# Mutating a minibinder against a Fels-1 Propage domain protein

The starting design was a 77-residue minibinder that laid two helices against its target, a Fels-1 Propage domain-containing protein from Pseudomonadota.

Target sequence: MKQPIRFACLALFFAVAATATGAEHAAGVRSPAPGVLCDPYLCANDQGISRELTARHLGEKAAARLFSQGEFDRTEFTLANGVFCDTKERLCRKDRYFGSDGKRSGEVSEQYTQLLFGK

Starting design: MSEEIKELIKRVEKKFDKLYSDEEYGGVLGPLQKANGMYSHIMKNIKKFSDEELIEMFKELDEALEELLEEVEEAKQ

Co-folded model of the target and the binder:
Amino acid sequence: MKQPIRFACLALFFAVAATATGAEHAAGVRSPAPGVLCDPYLCANDQGISRELTARHLGEKAAARLFSQGEFDRTEFTLANGVFCDTKERLCRKDRYFGSDGKRSGEVSEQYTQLLFGK
Amino acid sequence: MSEEIKELIKRVEKKFDKLYSDEEYGGVLGPLQKANGMYSHIMKNIKKFSDEELIEMFKELDEALEELLEEVEEAKQ
């Protein structure tokens, strides 16, 4: 089959990915069930990142891809929209960062805290 | 804490932001999550480490994140 020239890559520029449209980080985070948060790469509940939930809601290939990448702490995580959740603190925050006092400085996200941990 | 440490922390945090804003970070999410764990551990205990220890740990973290940024870029080729 004769390779169409590099101009066929124009489809990649206009790929359906353009339909994901301007909601870069935020577009990928959803709650497919009570107490469950997913982004494009992981799902978690109030116990943390879950292989079972990731497989259920994102597919077995996604779960295998994530959990074949080595060991990592499942009890805290950053979602694709930047929201950070800590299951020991039972809070989600708008970022993962710390102040100079060694305490997390991110503003509490009441929306995601309620979604993940209930109130 | 020293200005060198403050600059290293700022550099590390910028690399985290850069990684999470890249559409391809899913391919390095495992190592990235591990790097986040290391960052959290250092920061939670920042008063307990010497300046020399902090510089070494943040340099190691900065290098690890740079490798992940390179890995993400390679995945686009």

On the binder's first helix, Glu13, Asp17 and Tyr20 met a target patch formed by Thr78, Arg96 and Tyr97. The second helix began near the target's Tyr41 and Gln69, set binder Gln33 against target Ile49, Phe72 and Phe77, and continued past target Phe98.

All structures and outcomes here were computed, with each mutation's effect inferred from a predicted complex rather than measured. Every step was compared with the baseline, the best design up to that point.

## Step 1: G30Y

G30Y, in the second helix, gave a predicted loss. The tyrosine lay against target Gln69, Gly70 and Phe72 and hydrogen bonded to the Gln69 backbone. However, binder Gly26, Leu29 and Pro31 all lost their contacts with Gln69, suggesting that the ring disturbed a close fit between the helix and this target loop.

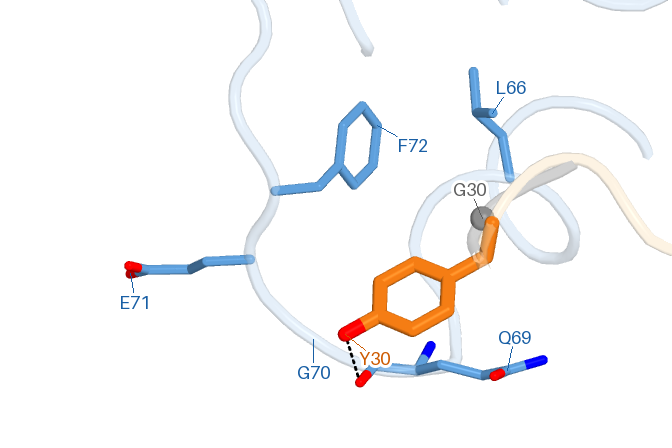
G30Y, with the old residue in gray, the new in orange, and target residues including Gln69 and Phe72 in blue. Only one of the repeated predictions is pictured each time, with dashes for its possible hydrogen bonds; some don't hold up in repeat predictions, and the text doesn't count them.

## Step 2: Q33Y

Q33Y also produced a predicted loss. Tyrosine kept the glutamine's hydrophobic neighbors, but traded hydrogen bonds to the backbone of target Asp73 and Glu76 for one to the backbone of target Thr78, and the binder settled differently. The glutamine's amide probably helped hold the helix in place.

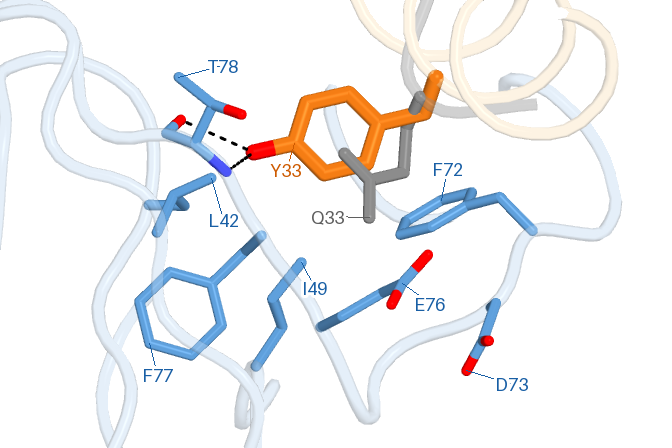
Q33Y among target residues including Ile49, Phe72, Asp73, Glu76 and Thr78.

## Step 3: G30L

With G30L, the predicted loss was large. Leucine touched target Gln69 and Phe72, but the backbone hydrogen bonds to Gln69 from binder positions 26, 29 and 30 disappeared. Unlike tyrosine, it formed no replacement bond there, which may explain why it fared worse.

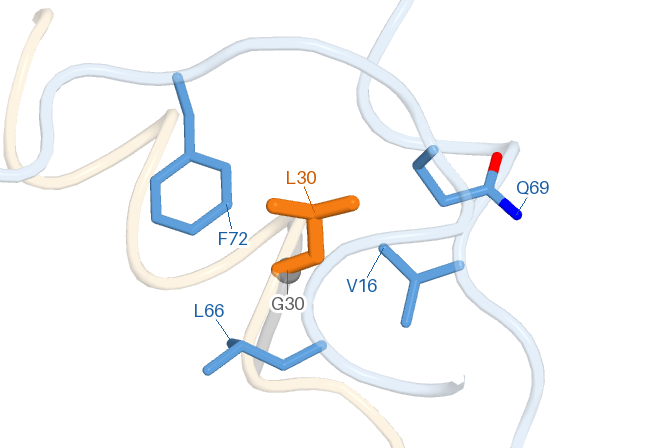
G30L near target Leu66, Gln69 and Phe72, with the old binder superimposed on the new pose.

## Step 4: I46K

I46K left the prediction essentially unchanged and was not kept. Farther along the second helix, the isoleucine had only grazed target Ser100 and Gly102, and lysine found no consistent partner. A few contacts dropped away elsewhere, but this peripheral position seemed to contribute little.

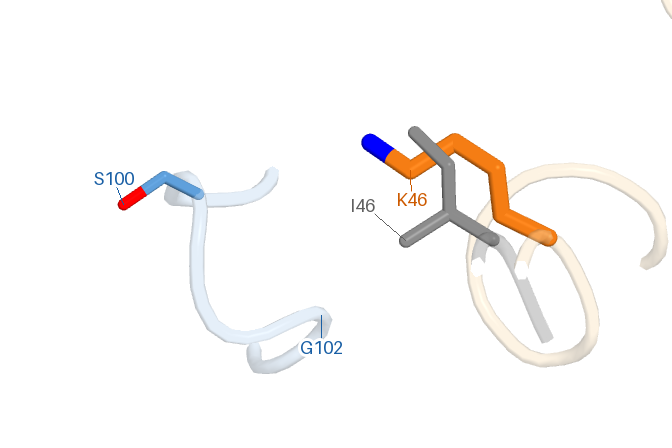
I46K with target Ser100 and Gly102.

## Step 5: D17Y

A large predicted loss followed D17Y in the first helix. The aspartate had formed a salt bridge with target Arg96 and a hydrogen bond with target Tyr97, whereas tyrosine hardly reached either. Binder Glu13 also lost its hydrogen bond to Tyr97. A compact, negatively charged group appeared well matched to this arginine and its neighbor.

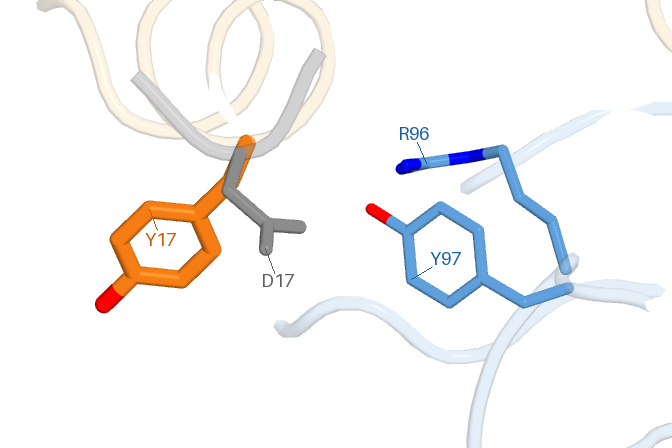
D17Y beside target Arg96 and Tyr97.

## Step 6: L29V

L29V came out as a predicted loss. Early in the second helix, leucine had spanned target Tyr41 and Leu66. Valine, shorter and branched close to the backbone, kept Leu66 but no longer touched Tyr41, so reach probably mattered. Binder Gln33 also lost its bond to target Asp73.

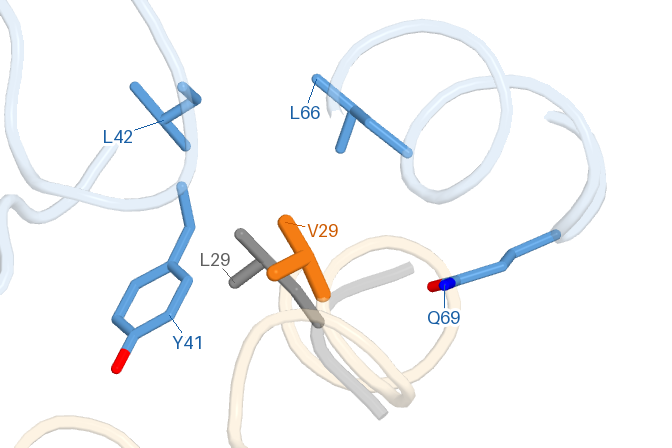
L29V with target Tyr41, Leu42, Leu66 and Gln69.

## Step 7: D17L

D17L led to a predicted loss, though a smaller one than D17Y. Leucine still rested against target Arg96 and Tyr97, but could supply neither the salt bridge nor the hydrogen bond, and the binder moved on the target. Both replacements thus pointed to the carboxylate as the valuable feature.

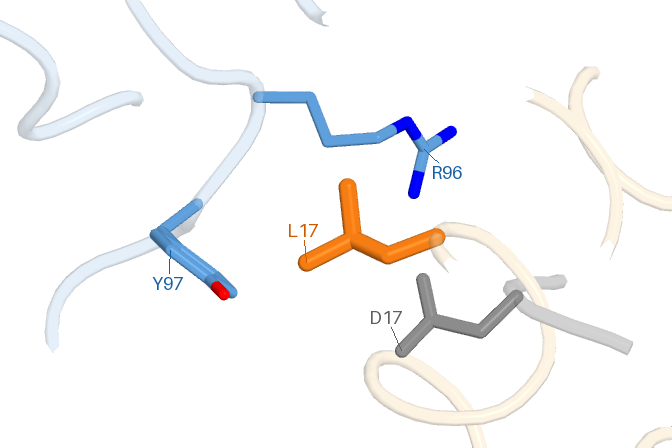
D17L next to target Arg96 and Tyr97.

## Step 8: S21Q

The result of S21Q was a predicted loss. Neither serine nor glutamine made lasting contact with the target from this first-helix position, so local contacts did not explain it. Elsewhere, binder Ser40 and Lys44 lost their polar links to target Glu76, and binder Leu29 parted from target Tyr41.

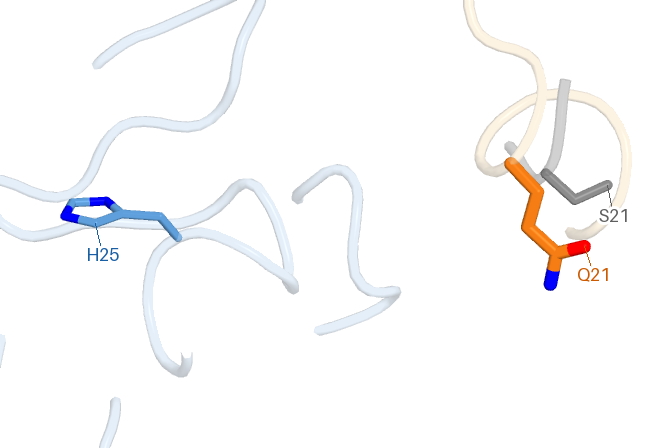
S21Q with target His25.

## Step 9: Q33V

Q33V caused a large predicted loss. Of the glutamine's target partners, valine retained only Phe72, and the binder changed its seating. Tyrosine had at least preserved the contacts with target Ile49 and Phe77. The comparison suggested that this site needed both length and a suitably placed polar tip.

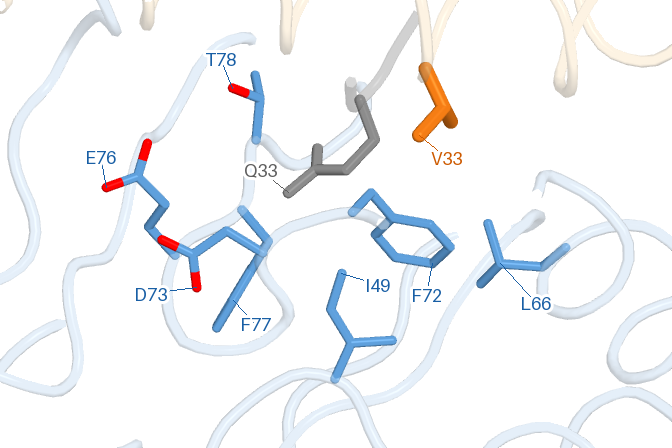
Q33V among target residues including Ile49, Phe72, Asp73, Glu76 and Phe77.

## Step 10: G26A

G26A registered a predicted loss. Near the start of the second helix, alanine kept the backbone hydrogen bond to target Gln69 and added contact with target Tyr41, but binder Tyr25 came away from target Ala80. Even a methyl group may have been enough to unsettle this corner.

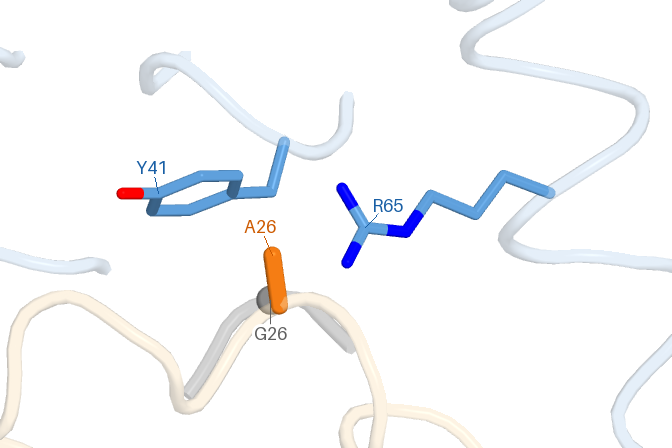
G26A near target Tyr41 and Arg65.

## Step 11: Y20W

Enlarging a first-helix ring with Y20W brought a predicted loss. Tryptophan contacted target Thr78 and Arg96 as tyrosine had. New hydrogen bonds appeared elsewhere, while binder Leu29 and Pro31 lost touch with target Tyr41 and Gln69, respectively. These mixed changes offered no clear explanation.

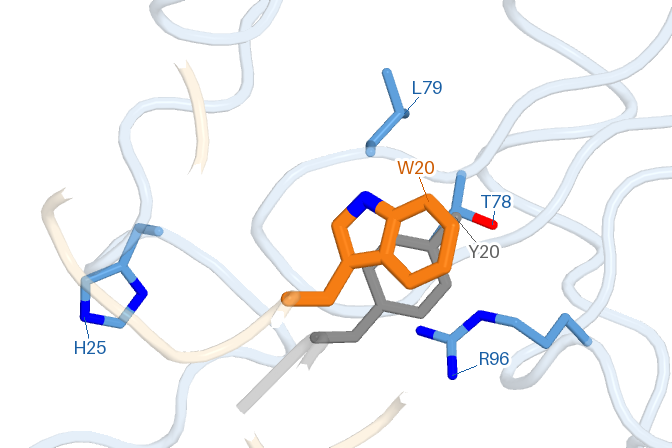
Y20W with target His25, Thr78, Leu79 and Arg96.

## Step 12: N36Q

N36Q delivered a predicted gain and became the baseline. From the second helix, asparagine had only skimmed target Glu76, Thr78 and Arg96. Glutamine hydrogen bonded to Thr78 and rested against target Phe84, while binder Phe16 picked up contact with Arg96. The extra methylene probably brought the same amide chemistry within reach of the target's strands.

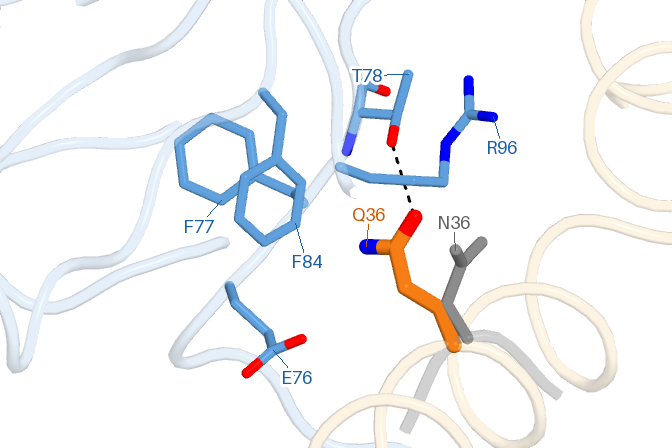
N36Q among target residues including Thr78, Phe84 and Arg96.

## Step 13: G37N

Adding G37N gave a further predicted gain, making N36Q/G37N the baseline. Glycine had scarcely met target Glu76. Asparagine hydrogen bonded to it and to the backbone of target Asp73, and binder Gln36 gained a bond to target Arg96. These polar links apparently outweighed the costs: binder Gly30 lost its bond to target Gln69, and binder Gln33 its contact with target Phe77.

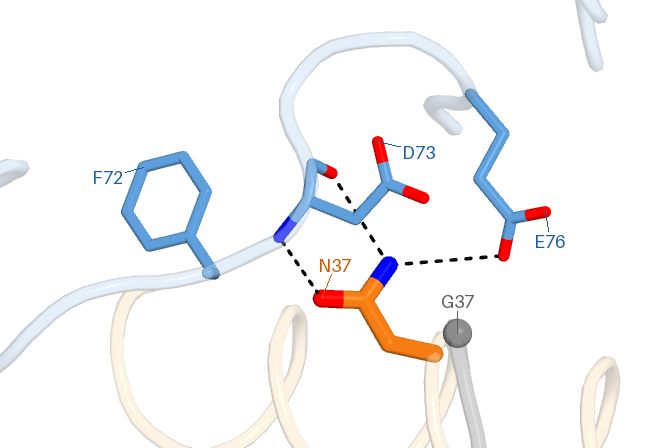
G37N beside target Phe72, Asp73 and Glu76.

## Step 14: G30M

G30M was roughly neutral in the prediction, so the baseline kept its glycine. Methionine contacted target Leu66, Gln69 and Phe72, but binder Glu23, Leu29 and Pro31 gave up contacts in exchange. Its flexibility may have made it easier to accommodate than tyrosine or leucine. The background also differed, however, since binder Gly30 had already lost its bond to Gln69.

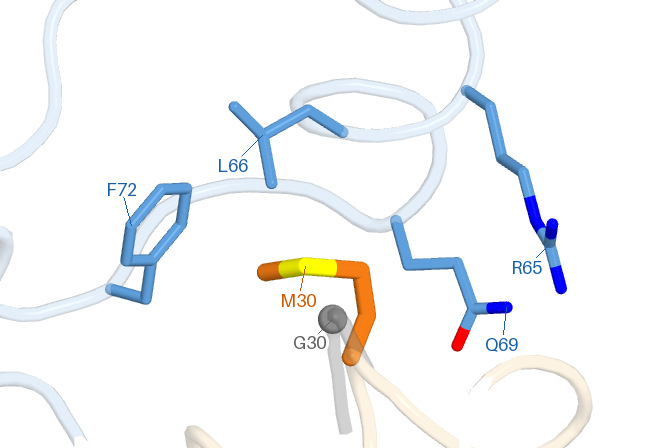
G30M with target Arg65, Leu66, Gln69 and Phe72.

## Step 15: E23S

E23S made no appreciable predicted difference and was set aside. In the loop between the binder's helices, glutamate had formed a backbone hydrogen bond with target Tyr41, which serine only brushed. That bond seemed dispensable.

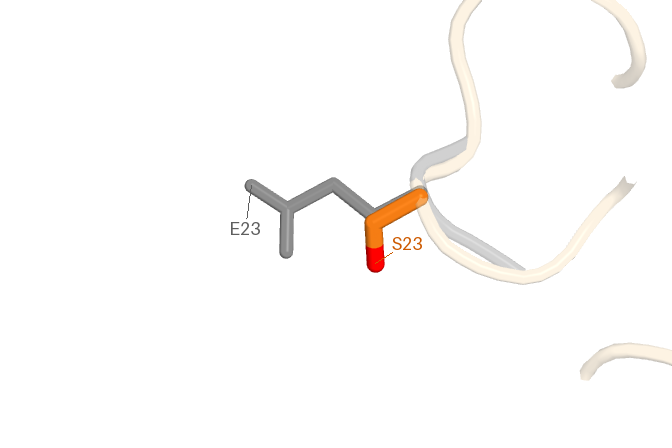
E23S, with no target residue near enough to be drawn.

## Step 16: Q36H

Q36H resulted in a predicted loss. Histidine stayed against target Phe84 and Arg96 but lacked the glutamine's hydrogen bonds to target Thr78 and Arg96. Binder Phe16 also lost Arg96, and binder Ser40 its bond to target Arg104. The rigid ring, like the shorter asparagine, probably could not place its polar atoms where glutamine did.

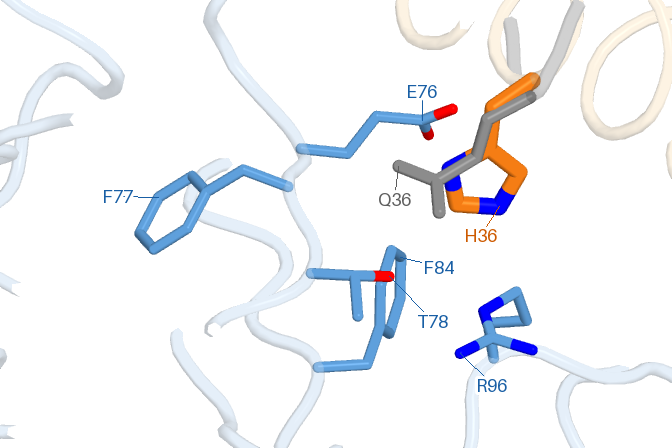
Q36H among target residues including Thr78, Phe84 and Arg96.

## The final design: N36Q/G37N

The best design carried only N36Q/G37N, which together gave a large predicted gain over the start and a confidently modelled interface.

Final sequence: MSEEIKELIKRVEKKFDKLYSDEEYGGVLGPLQKAQNMYSHIMKNIKKFSDEELIEMFKELDEALEELLEEVEEAKQ

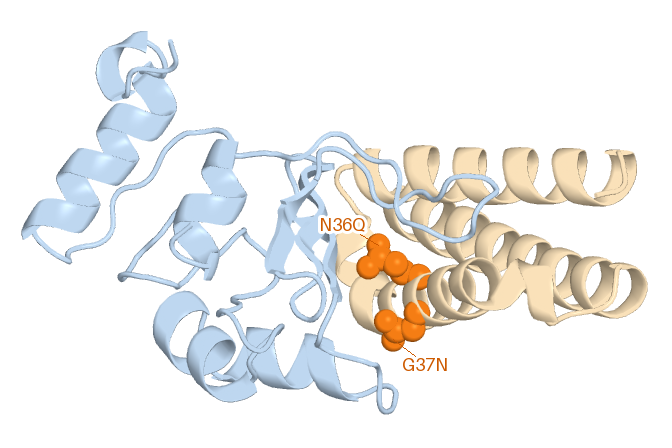
The final complex, with the target in pale blue, the binder in pale orange and the N36Q/G37N side chains as orange spheres.

## What this target wants from a binder

The predictions favored polar side chains of well-matched length at the heart of the interface. On the binder, that meant aspartate at 17 for target Arg96 and Tyr97, glutamine at 33 for the backbone of target Asp73 and Glu76, glutamine at 36 for target Thr78 and Arg96, and asparagine at 37 for target Asp73 and Glu76.

Around these, they preferred tyrosine to tryptophan at binder position 20, leucine to valine at 29, and glycine to alanine at 26. Nothing tried beat glycine at 30, although methionine matched it in the improved design. Binder Tyr39, Ser40, Met43 and Lys44 covered target Phe98 but were never varied, while positions 23 and 46 tolerated the mutations tried.

The changes to avoid, by these predictions, were swapping a hydrogen-bonding side chain at 17, 33 or 36 for a ring or a hydrophobic group, and adding bulk where a binder glycine already bonded to target Gln69.